The starting design is an 83-residue minibinder that sets its first three helices against the strands and loops of an archaeal YhbY family RNA-binding protein.

Target: MVDKTTRKEIITSLGPETPSVIIGRNGLTQAVVDEIASQLKKKGAIKISLHPSIEHRDSFVETLCKSTDAELVDLRGRKAILYRKR

Starting design: MTFRELEEADEKLYDEIWDIIAEILKEEGVYKSEYELNRAVENFFYYVDKYGNEELVNRIIEAAKKEGYEGARRVIEEFLKSQ

Folding the sequences together gives this model.
Amino acid sequence: MVDKTTRKEIITSLGPETPSVIIGRNGLTQAVVDEIASQLKKKGAIKISLHPSIEHRDSFVETLCKSTDAELVDLRGRKAILYRKR
Amino acid sequence: MTFRELEEADEKLYDEIWDIIAEILKEEGVYKSEYELNRAVENFFYYVDKYGNEELVNRIIEAAKKEGYEGARRVIEEFLKSQ
């Protein structure tokens, strides 16, 4: 679980940035899961956007975190920030 | 107001604007994939906010409130054609 200081640093850094990965209308395809896992391994934390057609955002993001072995750092609007210790 | 602020304040309108931008950009026919199209939409939001063009964002919101989809689309399309 990411500590409070690191969480704040991640949010401050990634909040204003364009997302690294965009999840499109097809949702959690294997390609998307693989790309997110790859970027988490490289960067530790990434910002992701969710296509407007994606419904049930809380449960979608829960599944995403489980699929990529990641922790949810921040979720607002259509943007999620994920973290995985490298 | 920025798009980032709009996303938090009125996600439904943000999503409608997102779809309108995607529709206009798709009609241009220059994007190789859905991902590339979606990236172009995200870049539009990002750069309008980054360059501080709050006037554009406010015009889109006002047009959407007065004229719905047609108003928002007109403002967005006019801006994109002027670039």

Helices 1 and 2 bring acidic side chains to the target's R57, R76, R78 and K79, while helix 3 lies along target residues 17 to 25. All structures and binding effects here come from computation, not experiment. Each mutant is made from the best design so far, called the template, and compared with it.

In the binder, E7 rests against target G77 and R78, hydrogen-bonds to the R78 backbone and forms a salt bridge with K79. Binder N38 touches target I22. Does binding survive E7M and N38E intact? No, it is predicted to weaken greatly. M7 lies against target R76, G77 and K79, and E38 touches I22 and H51. Losing E7's polar bonds may matter, though either edit could be responsible.

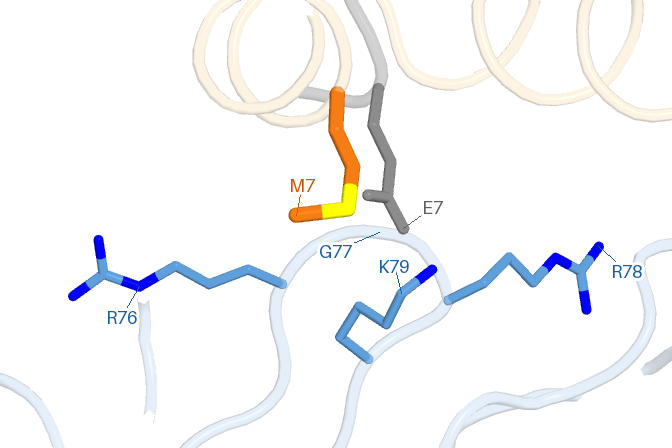
E7M beside target R76 to K79, with the old side chain gray, the new one orange and the target's residues blue. Here and below, any dashes link polar atoms that lie close in one sampled model; the text counts only contacts that most of the models share.

Does E7A alone, removing the carboxylate that meets target R78 and K79, confer improved recognition? No, predicted recognition worsens. Alanine makes no lasting contact, and binder E11 and Y14 lose contacts nearby, suggesting that E7 also steadies its neighbours.

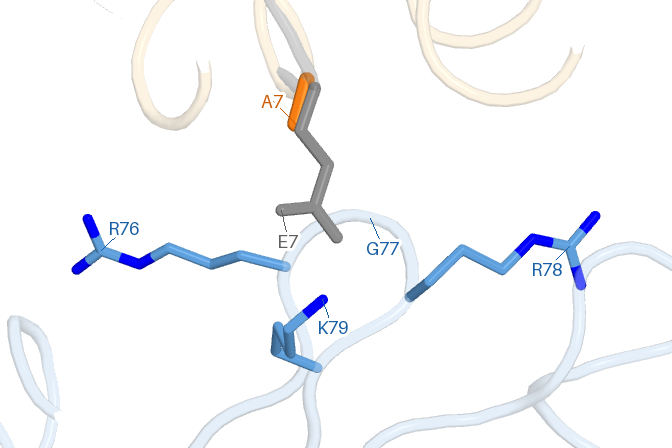
E7A beside target R76 to K79.

How does E7Q, a neutral amide in place of that same carboxylate, affect recognition? Recognition is predicted to suffer badly. Q7 touches target G77 but keeps neither the salt bridge nor the backbone hydrogen bond. Since the shape hardly changes, the charge seems to be what counts.

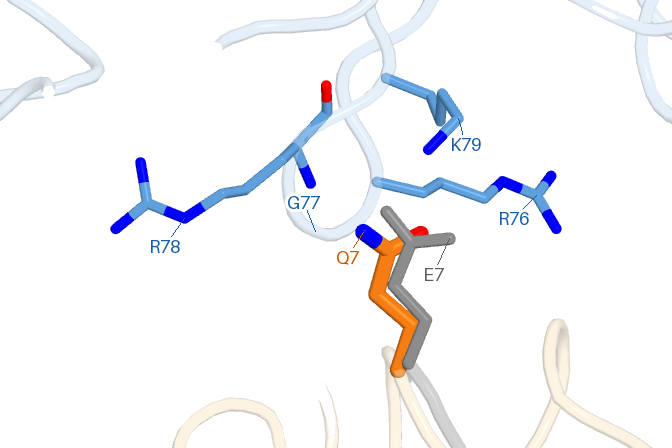
E7Q beside target R76 to K79.

Binder D19, in helix 2, only grazes target H51 and P52. Does binding survive D19L intact? Yes, and it is predicted to improve. L19 settles against target P52, and binder D15 gains contact with target R78. A proline ring probably suits a nonpolar neighbour better than a charged one. This mutant becomes the template.

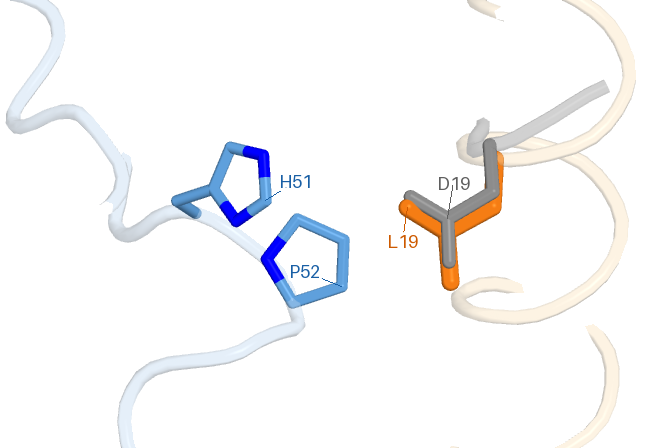
D19L beside target H51 and P52.

Binder E11 forms salt bridges with target R57 and R78 and touches G77. Binder E42 lies against target P19 and I22, hydrogen-bonds to S49 and pairs with K79. Do E11R and E42D confer improved recognition? No, predicted recognition is far worse, and the binder cannot be placed reliably. Arginine may be repelled by the target's arginines, and aspartate may fall short of E42's partners.

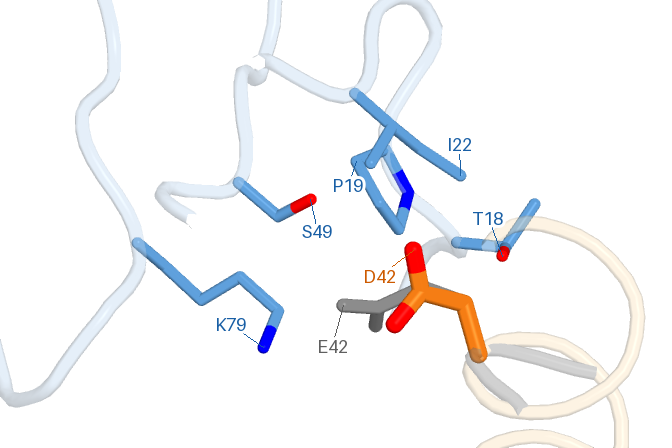
E42D overlaid on the template's pose, with target T18, P19, I22, S49 and K79.

Binder R4 touches target G15 and P16 and hydrogen-bonds to the G15 backbone, while E42 holds target S49 and K79. What do R4L and E42I do to recognition? It drops sharply in the prediction. L4 merely brushes target K79, and I42 keeps P19 and I22 without the polar bonds. Binder Y46 gains contacts, but these apparently cannot make up for the losses.

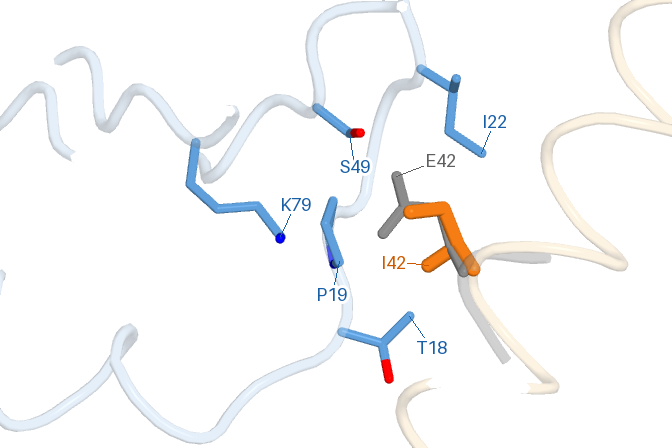
E42I beside target T18, P19, I22, S49 and K79.

Binder D15 touches target P52 and forms a salt bridge with R78. Does binding survive D15E together with E42A, which removes the link to target S49 and K79? No, predicted binding is much weaker, with no dependable placement. The loss of E42 is again a suspect, although the longer E15 may also fit poorly.

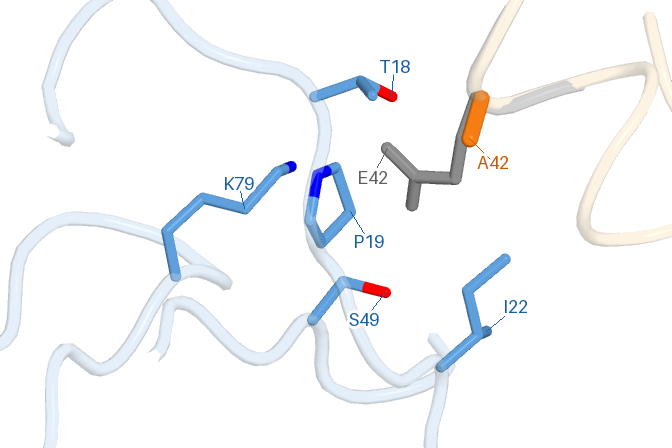
E42A overlaid on the template's pose, with target T18, P19, I22, S49 and K79.

Do R4K and N38V, at the binder's contacts with target G15, P16 and I22, confer improved recognition? No, computed recognition worsens greatly. K4 loses the backbone hydrogen bond and scarcely reaches target G15. V38 still touches I22, but binder E42 slips off target P19. Positive charge alone may not replace arginine, though valine could share the blame.

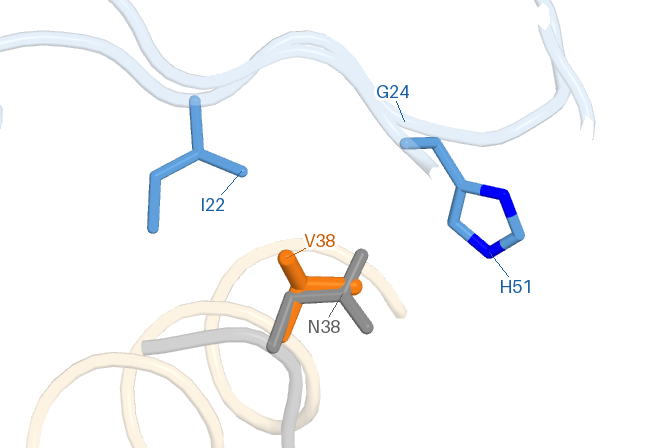
N38V beside target I22, G24 and H51.

Binder E11 pairs with target R57 and R78, and N38 touches only I22. How do E11L and N38Y affect recognition? Predicted recognition improves. L11 gives up the salt bridges and lies against target R57 and G77. Y38 spans I22, G24 and H51, hydrogen-bonding to H51, and binder Y35 gains a hydrogen bond to the target's I22 backbone. The broader fit plausibly outweighs the lost charge pairs, but neither edit can be credited alone. Both join L19 in the template.

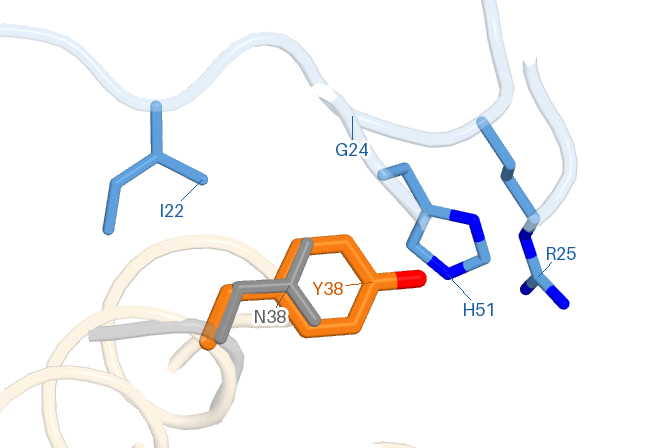
N38Y beside target I22, G24, R25 and H51.

Binder L19 rests on target P52, and E34 forms a salt bridge with target R25. Does binding survive L19M and E34L intact? Yes, it is predicted to stay about the same. M19 touches target H51 and P52, while L34 hardly meets R25. The salt bridge may be dispensable, or methionine may offset its loss. The template is unchanged.

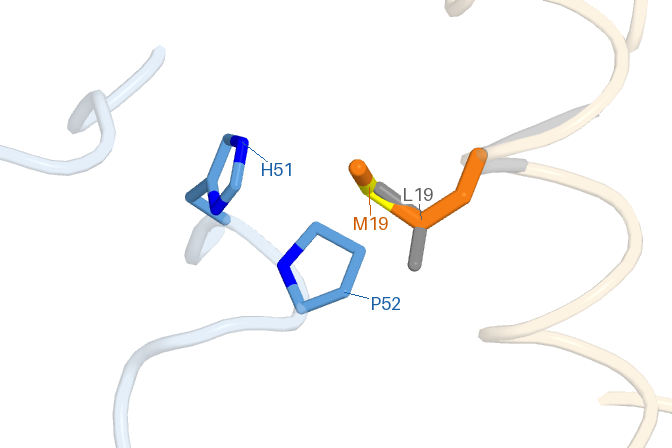
L19M beside target H51 and P52.

Do E34I and Y38Q, replacing the partner of target R25 and the ring across I22, G24 and H51, confer improved recognition? No, recognition is predicted to worsen. I34 has no stable contact, and Q38 keeps only I22. Since the mutant carrying E34L held up, losing tyrosine is the likelier cause.

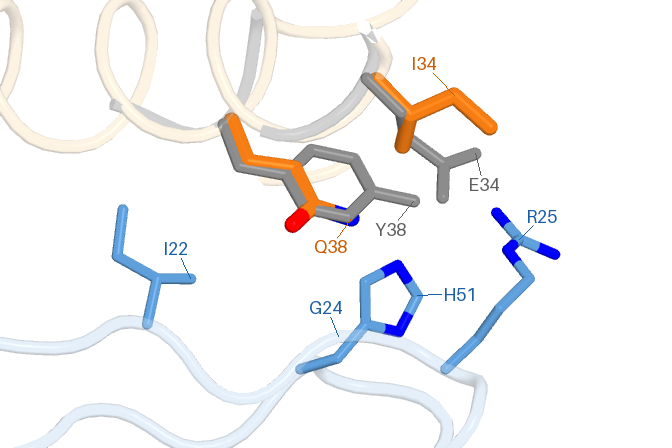
Y38Q and E34I beside target I22, G24, R25 and H51.

Binder N53, in a loop, and Y69, in helix 5, make no lasting contact with the target. What is the effect of N53L and Y69K? Predicted recognition looks essentially the same. Both new residues also stay clear of the target, which probably explains the tolerance. Neither edit is kept.

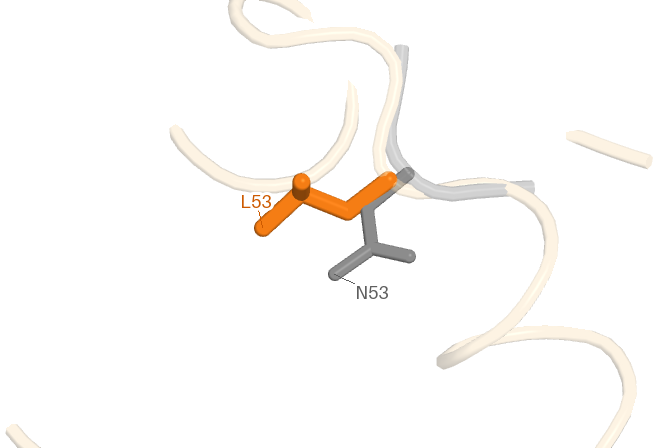
N53L, with no target residue near enough to show.

Binder R39 touches target I22 and hydrogen-bonds to the P19 and S20 backbone, while E7 holds target R78 and K79. Does binding survive E7R and R39A intact? No, it weakens severely in the prediction, and the binder's position is uncertain. R7 puts positive charge into a basic patch and alanine cannot supply R39's hydrogen bonds, so both could contribute.

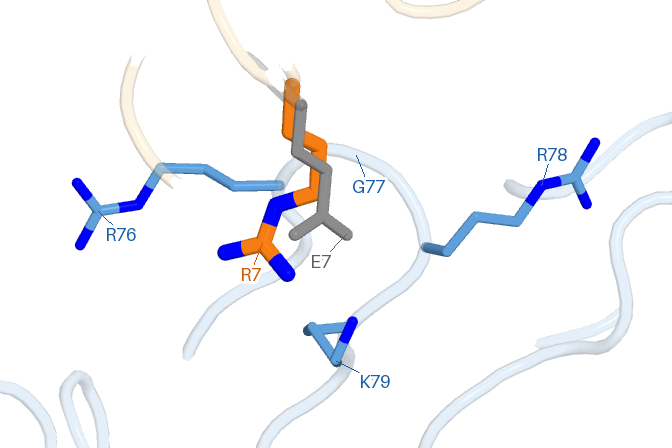
E7R overlaid on the template's pose, with target R76 to K79.

Binder L11 lies against target R57 and G77, and Y38 covers I22, G24 and H51. Do L11D and Y38H confer improved recognition? No, predicted recognition is much worse. D11 pairs with target R57 but leaves G77. H38 keeps I22 and H51 and hydrogen-bonds to S49, but loses G24. Binder Y14, Y35 and E42 also shed contacts, so the smaller residues may loosen the surrounding fit.

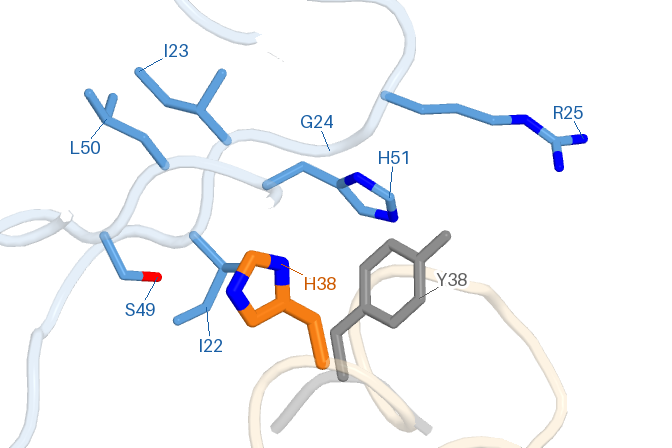
Y38H beside target I22 to R25 and S49 to H51.

Binder Y35 touches target I22 and hydrogen-bonds to its backbone, and Y46 rests on target E17 and T18. How do Y35F and Y46M affect recognition? It is predicted to suffer heavily. F35 loses steady contact, whereas M46 keeps both partners. That points to the Y35 hydroxyl, without clearing Y46M.

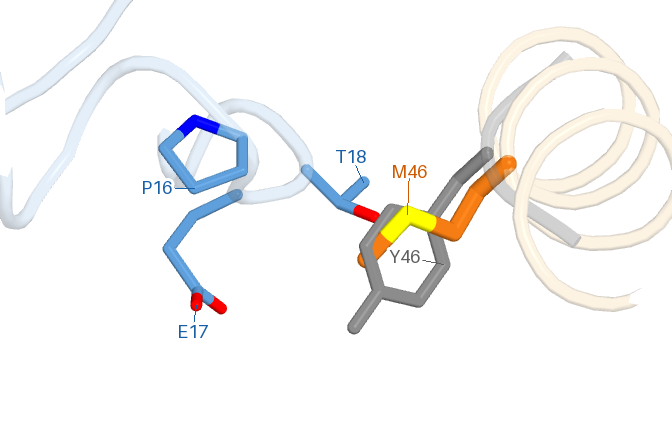
Y46M beside target P16, E17 and T18.

Binder E8 and E34 form salt bridges with target R76 and R25, respectively. Does binding survive E8D and E34D intact? Yes, predicted binding is about level. D34 keeps its salt bridge, while D8 touches R76 without one, suggesting that this pairing adds little. The template stays.

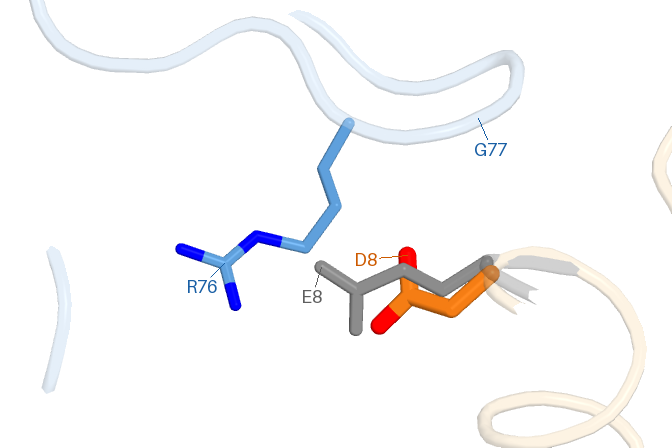
E8D beside target R76 and G77.

Do L19D and E42V, changing the binder's contact with target P52 and its link to S49 and K79, confer improved recognition? No, predicted recognition falls steeply, and no trustworthy arrangement emerges. The pair undoes the earlier gain at position 19 and removes E42's carboxylate, and both probably cost something.

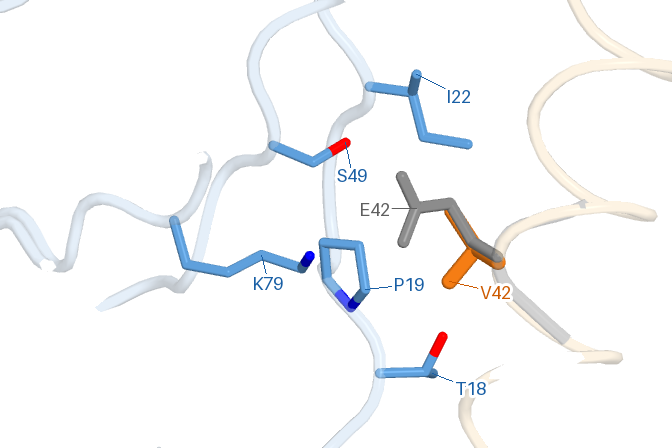
E42V overlaid on the template's pose, with target T18, P19, I22, S49 and K79.

The best design carries D19L, E11L and N38Y. It is predicted to bind better than the start, with a confidently modelled interface.

Final design: MTFRELEEADLKLYDEIWLIIAEILKEEGVYKSEYELYRAVENFFYYVDKYGNEELVNRIIEAAKKEGYEGARRVIEEFLKSQ

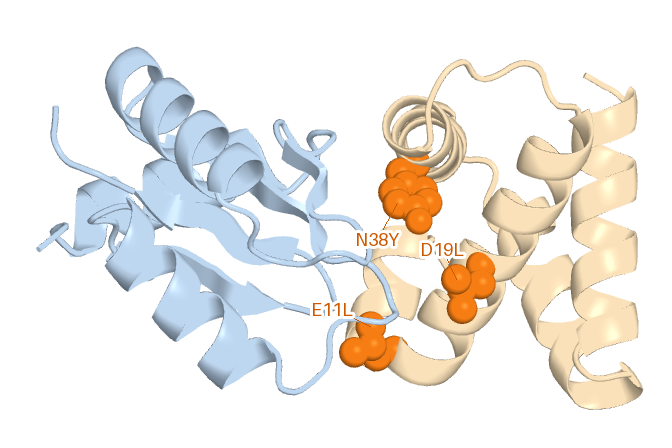
The final complex, with the target pale blue, the binder pale orange and the side chains that differ from the start as orange spheres.

Against this target, the predictions favor glutamate at binder position 7, facing target R78 and K79, and a nonpolar side chain at 19, against target P52. They also favor leucine at 11 together with tyrosine at 38, covering target R57, G77, I22, G24 and H51. Every mutant lacking E42 fares far worse, although each carries a second edit. Paired edits likewise support keeping binder R4, Y35 and R39, which hydrogen-bond to the target's backbone, and more tentatively D15 and Y46. Binder positions 8, 34, 53 and 69 look more forgiving. The predictions argue against neutralising E7, shortening or neutralising E42, shrinking Y38, or placing arginine at 7 or 11, opposite the target's basic patch.